# Mutational analysis of a minibinder against a putative pre-16S rRNA nuclease

The target was a putative pre-16S rRNA nuclease from Alphaproteobacteria.

Target sequence: MRLLGIDLGDKTVGLSLSDTTWTIASPYQTLARSSDQKAIDDLKKVIQEFSIMAIVMGYPLNMNGSAGPQSQKVVQFSEKLLTNHKIPLLLWDERLSTAAVTRTLITADVSRKKQKKAVDKLAATFILQGVLDSLNF

Starting binder sequence: DEEEEEEEEFIELAKKIIELAKKGKFDEVDEVIDEMLDSLEFYEADKENAKKIIFGLLDSFLIVGFDENFLLQLLFLFLKKRNQ

All structures and binding effects described here were computed rather than measured, and should be read as predictions.

## Helix 3 and the target's C-terminal end

Following Ile53→Trp, Gly56→Trp and Ser60→Val, the complex was predicted to be far less stable than with the starting binder. On binder helix 3, Ile53 had rested against target Trp92, Ser134 and Leu135, Gly56 had grazed target Leu90, and Ser60 had hydrogen-bonded to the backbone of target Leu91. The mutant could not be placed reliably, perhaps because the indoles crowded this face and valine lacked a hydroxyl.

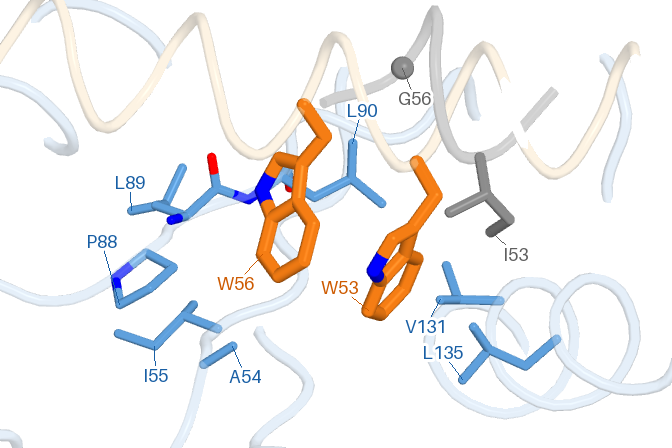
Ile53→Trp and Gly56→Trp near target Leu90, Val131 and Leu135, with old side chains in gray, new ones in orange and target residues in blue. Dashes in these pictures mark polar contacts in a single prediction; only those that persist from model to model count as bonds in the text.

With Phe42→Trp, Lys52→Leu and Leu79→Ile, the modeled association seemed to deteriorate sharply. Binder Phe42 and Leu79 had both touched the target's terminal Phe137, while Lys52 had only brushed target Trp92. No dependable binding arrangement emerged. A larger ring may have fitted poorly beside Phe137, but these modest contacts did not explain so large a loss.

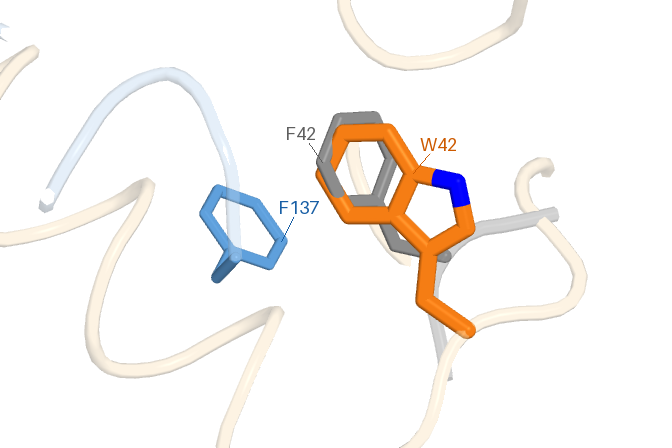
Phe42→Trp beside target Phe137.

The modeled complex suggested that Leu57→Gln, Val64→Met and Leu79→Val loosened binding relative to the incumbent, still the starting design. The binder sat differently: residue 57 moved from target Leu90 to Trp92, residue 64 moved from target Leu82 to Tyr59, and residue 79 lost target Phe137. A polar amide is a poor partner for leucine, which may have helped displace helix 3.

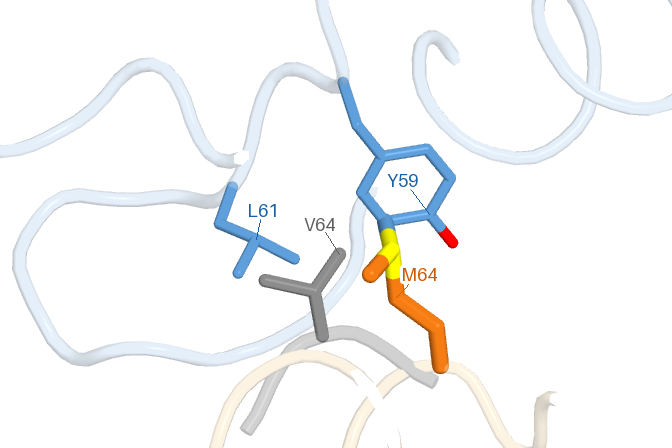
Val64→Met near target Tyr59 and Leu61, with the old binder laid onto the new pose.

## The target surface from Lys86 to Trp92

Lys52→Met, Phe66→Tyr and Phe70→Leu had essentially no effect on predicted binding and were not retained. Binder Met52 settled against target Trp92, and Leu70 preserved the contacts with target Lys86, Ile87 and Pro88. Tyr66 kept target Pro88, reached Leu82 and Leu89, and hydrogen-bonded to the Leu89 backbone. These gains may have been offset as binder Asn49 left target Ser134 and binder Val64 left target Leu82.

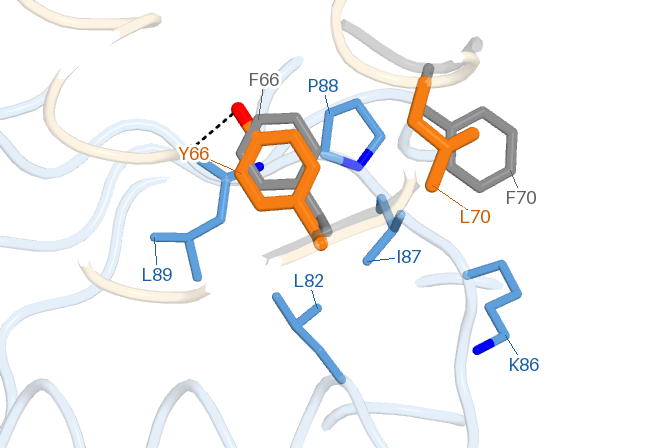
Phe70→Leu and Phe66→Tyr with target Leu82, Lys86, Ile87, Pro88 and Leu89.

Ala45→Lys, Gly56→Ser and Phe70→Leu, applied to the starting design, yielded a tighter predicted binder, which became the incumbent. Whereas glycine had scarcely reached target Leu90, Ser56 lay against target Trp92, as binder Lys52 now did too. Leu70 retained phenylalanine's partners, binder Phe66 gained target Leu82, and position 45 made no lasting contact before or after. A small side chain at 56 plausibly filled space without crowding, although its contribution was not isolated.

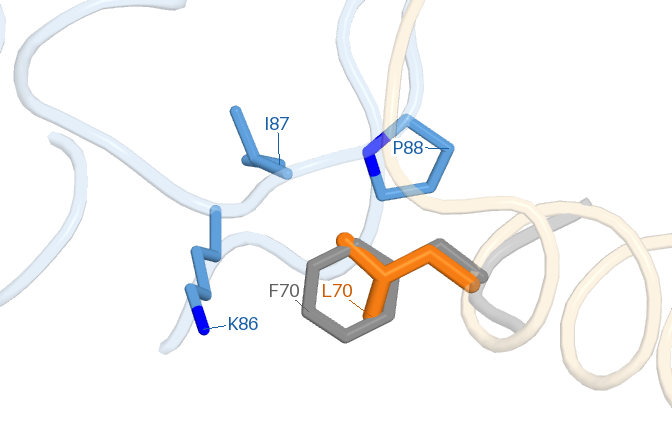
Phe70→Leu against target Lys86, Ile87 and Pro88.

## The target surface around Trp22 and Leu135

When Asp46→Pro, Lys52→Met and Lys81→His were made in this incumbent, predicted binding stayed about level, and they were set aside. Pro46 and Met52 maintained contact with target Phe137 and Trp92, respectively. Unlike the uninvolved lysine, His81 met target Trp22 and Leu135 and hydrogen-bonded to Asn136. However, binder Phe42, Ala50 and Leu79 all lost target Phe137, suggesting that contacts had merely been exchanged.

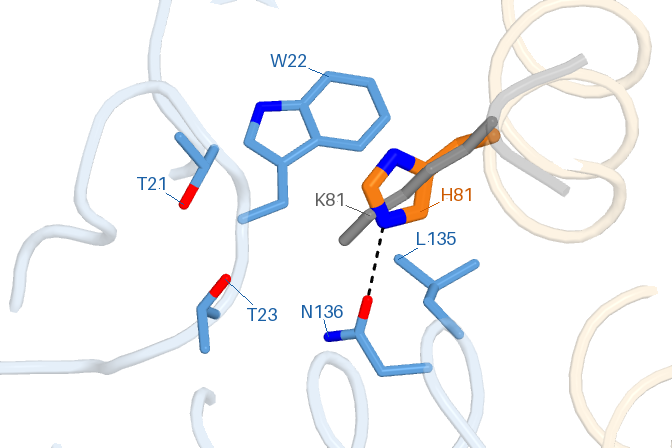
Lys81→His among target Trp22, Leu135 and Asn136.

Following Ile53→Lys, Leu57→Gln and Arg82→His, the computed complex was much less stable, with no well-defined geometry. Binder Ile53 had covered target Trp92, Ser134 and Leu135, and Leu57 had covered target Leu90, whereas Arg82 had only skimmed target Phe137. Burying a charge and an amide against this largely apolar surface would cost both their hydration, a likely source of the loss.

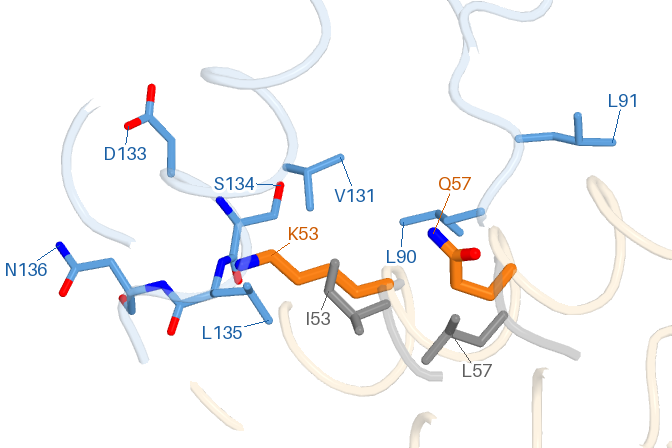
Ile53→Lys and Leu57→Gln near target Leu90, Ser134 and Leu135, with the mutant laid onto the incumbent's pose.

## The loop between binder helices 3 and 4 and its flanks

With Lys52→Arg, Val64→Ile and Leu77→Phe, association appeared to deteriorate in the model, and the binder shifted. Val64 had contacted target Ser78, Glu79, Leu82 and Leu91; Ile64 kept Leu82 but otherwise faced Lys86, Ile87 and Pro88. Arg52 traded target Trp92 for a glancing touch on Leu90, and Phe77 held target Trp22 but lost Met53. The larger side chains may not have fitted the original alignment.

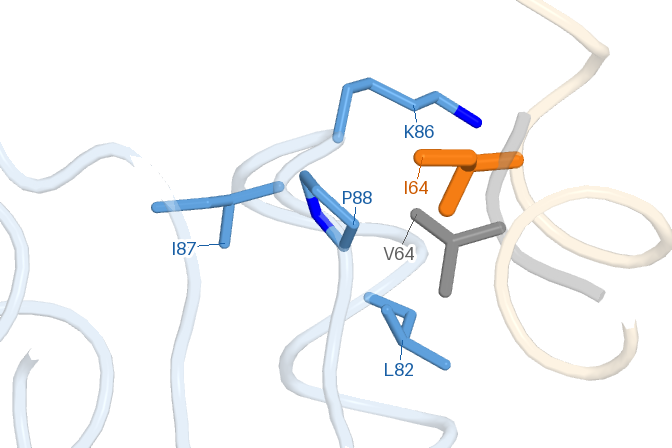
Val64→Ile near target Leu82, Lys86, Ile87 and Pro88, with the old binder laid onto the new pose.

Modeling suggested that Phe42→Ile, Phe66→Trp and Leu70→Lys loosened binding compared with the incumbent. Ile42 still touched target Phe137, and Trp66 kept its neighbors while adding a hydrogen bond to the backbone of target Leu89. Lys70, however, retained only target Pro88, possibly because target Lys86 repelled it. Farther away, binder Ile53 parted from target Ser134 and Leu135.

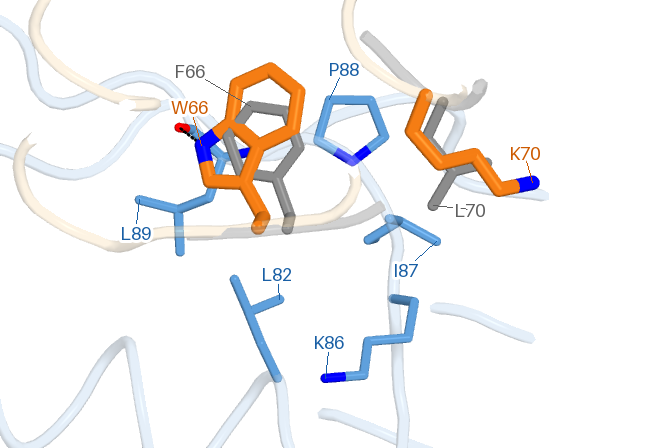
Phe66→Trp and Leu70→Lys beside target Leu82, Lys86, Pro88 and Leu89.

Lys52→Glu, Leu57→Lys and Phe78→Trp greatly weakened predicted binding, leaving no credible placement. Binder Lys52 had leaned on target Trp92, Leu57 on target Leu90, and Phe78 on target Leu3, Trp22 and Leu135. A charge facing Leu90 or an oversized ring in that hydrophobic cluster could each have been responsible, and the charge reversal at 52 could not be excluded.

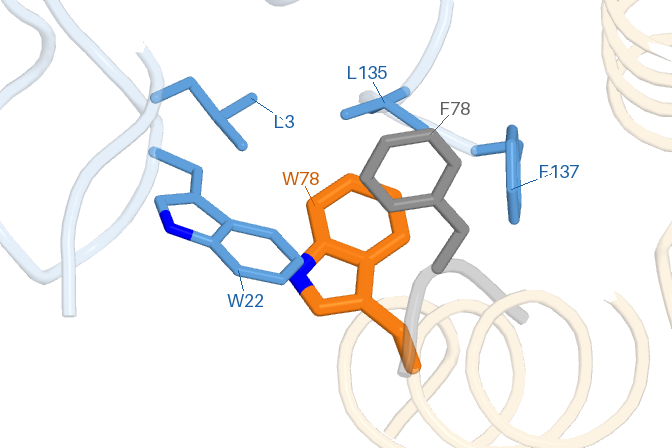
Phe78→Trp among target Leu3, Trp22, Leu135 and Phe137, with the mutant laid onto the incumbent's pose.

Applied to the incumbent, Ile63→Arg, Phe66→Tyr and Leu79→Ile yielded a binder expected to hold more tightly, and all were carried forward. Ile63 had touched target Val75 and Leu91; Arg63 kept Leu91 and both lay against and hydrogen-bonded to target Tyr59, as suits a long aliphatic stem with a polar tip. Tyr66 bonded to the backbone of target Leu89, and Ile79 preserved the contact with target Phe137. Because Tyr66 had made the same bond in a neutral mutant, Arg63 was a plausible but unproven contributor.

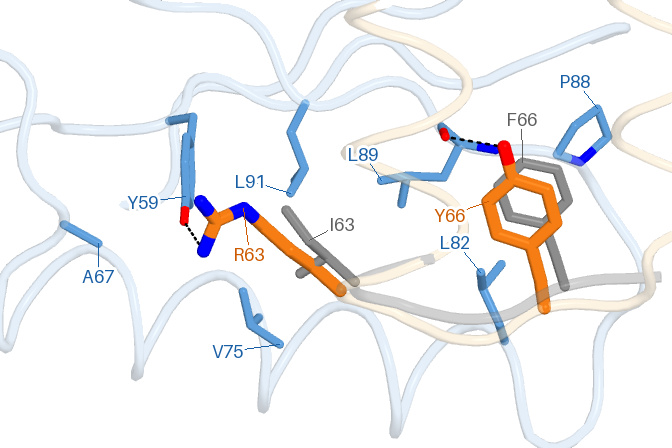
Ile63→Arg and Phe66→Tyr with target Tyr59, Val75, Leu89 and Leu91.

## The target strand at Leu90 and Leu91 and the facing helices

When Asn49→Asp, Ser56→Ala and Leu57→Phe were made in the new incumbent, predicted binding fell steeply. Ala56 and Phe57 still met target Trp92 and Leu90, respectively, while residue 49 moved from target Ser134 to Phe137. Binder Ile53 lost target Ser134 and Leu135, and Ile79 lost target Phe137. One interpretation was that the bulkier ring at 57 propped part of helix 3 away from the target.

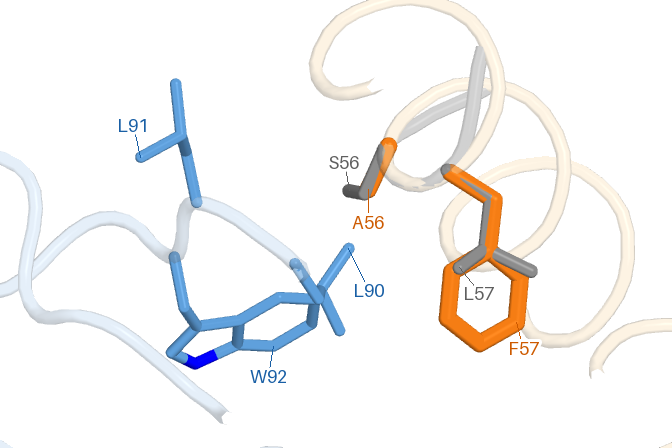
Ser56→Ala and Leu57→Phe over target Leu90, Leu91 and Trp92.

Following Phe42→Tyr, Ser60→Glu and Val64→Ala, the complex was computed to be far less stable, and its arrangement was uncertain. Binder Phe42 had adjoined target Phe137, Val64 had met target Ser78 and Glu79, and Ser60 had bonded to the backbone of target Leu91. Glutamate is longer than serine and cannot ordinarily donate a side-chain hydrogen bond, so it probably suited this close approach poorly.

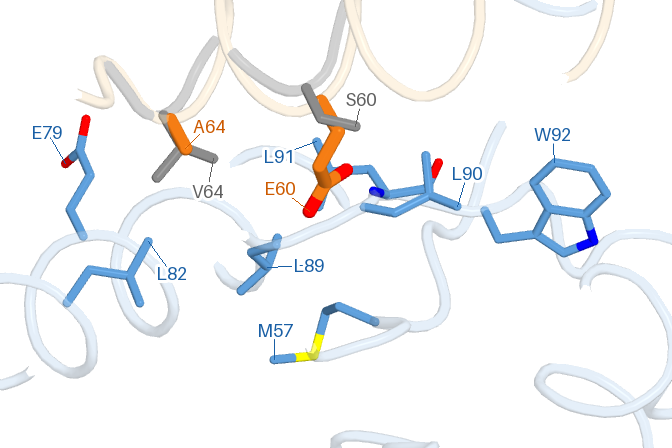
Ser60→Glu and Val64→Ala near target Glu79, Leu82 and Leu91, with the mutant laid onto the incumbent's pose.

With Leu57→Ala, Gln73→Glu and Arg82→Lys, the modeled association seemed to improve, and this mutant became the incumbent. Ala57 hardly reached target Leu90, but binder Leu74 took up that contact and Phe78 gained target Ala54. Residue 73, previously unengaged, met target Pro88 as binder Leu70 released it. Lys82 kept arginine's hydrogen bond to the backbone of target Leu135, though not those to Thr21 and Trp22. Removing bulk at 57 may have let helix 4 settle closer.

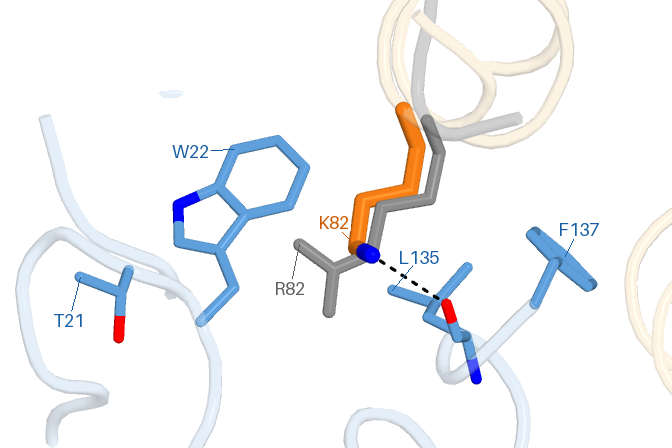
Arg82→Lys near target Thr21, Trp22, Leu135 and Phe137.

The model suggested that Ala57→Val, Leu70→Arg and Leu74→Gln loosened binding drastically relative to that incumbent. Ala57 had been at the edge of target Leu90, Leu70 against target Lys86 and Ile87, and Leu74 against target Pro88 and Leu90. The mutant found no convincing position. Glutamine presumably spoiled the apolar cover over Leu90, while arginine, like lysine earlier, brought positive charge toward Lys86.

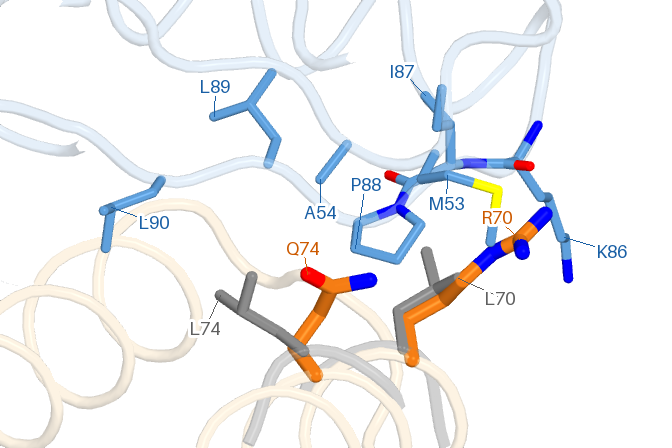
Leu74→Gln and Leu70→Arg near target Lys86, Pro88 and Leu90, with the mutant laid onto the incumbent's pose.

Phe42→Ile, Ser60→Lys and Leu77→Gln severely weakened predicted binding and gave no trustworthy complex. Binder Phe42 had contacted target Phe137, Ser60 had bonded to the backbone of target Leu91, and Leu77 had rested on target Trp22 and Met53. Ile42 had kept its contact in an earlier mutant, which cast more suspicion on the long, charged residue at 60 and the polar one at 77.

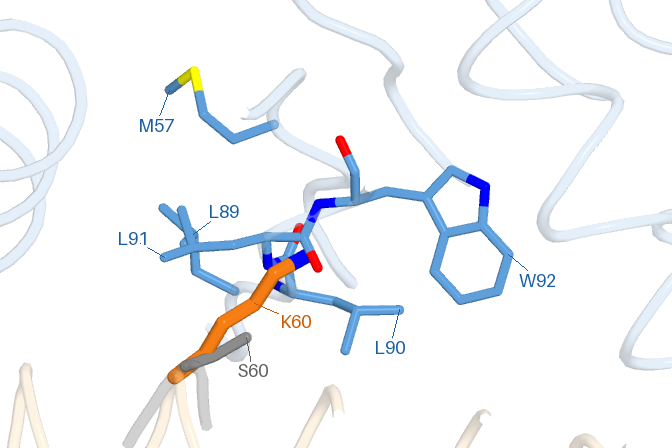
Ser60→Lys near target Met57, Leu90 and Leu91, with the mutant laid onto the incumbent's pose.

## The interface as a whole

The best design combined Ala45→Lys, Gly56→Ser, Leu57→Ala, Ile63→Arg, Phe66→Tyr, Phe70→Leu, Gln73→Glu, Leu79→Ile and Arg82→Lys. It was predicted to bind far better than the starting design, through a confidently modeled interface.

Final binder sequence: DEEEEEEEEFIELAKKIIELAKKGKFDEVDEVIDEMLDSLEFYEKDKENAKKIIFSALDSFLRVGYDENLLLELLFLFIKKKNQ

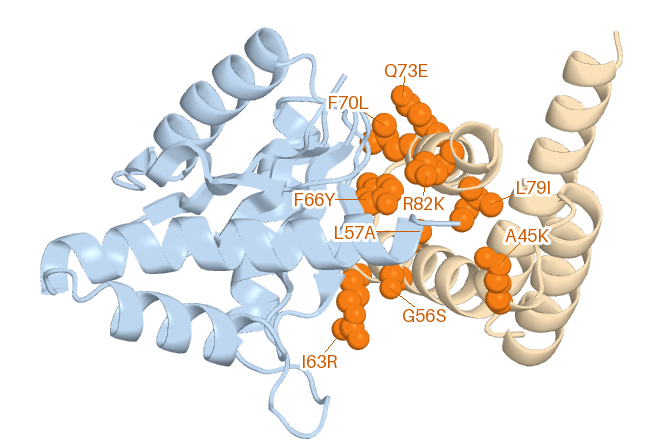
The whole final complex, with the target in pale blue, the binder in pale orange and side chains that differ from the start as orange spheres.

The predictions favored a largely hydrophobic binder face, supported by hydrogen bonds to the target backbone. Binder Ile53 covered target Trp92 and Leu135, Leu74 covered target Pro88 and Leu90, Leu77 and Phe78 met the patch around target Trp22, and Phe42 and Ile79 met target Phe137. Binder Ser60, Tyr66 and Lys82 bonded to the backbones of target Leu91, Leu89 and Leu135, respectively. The preferred combination also had small residues at binder positions 56 and 57, valine at 64, leucine at 70, and an arginine at 63 reaching target Tyr59.

Because mutations always came in groups, preferences at single positions remained inferences. With that caution, the predictions argued against replacing binder Ser60, placing large rings at 53, 56 or 57, enlarging Val64 or Phe78, putting positive charge at 70, and introducing polar or charged side chains at 53, 57, 74 or 77.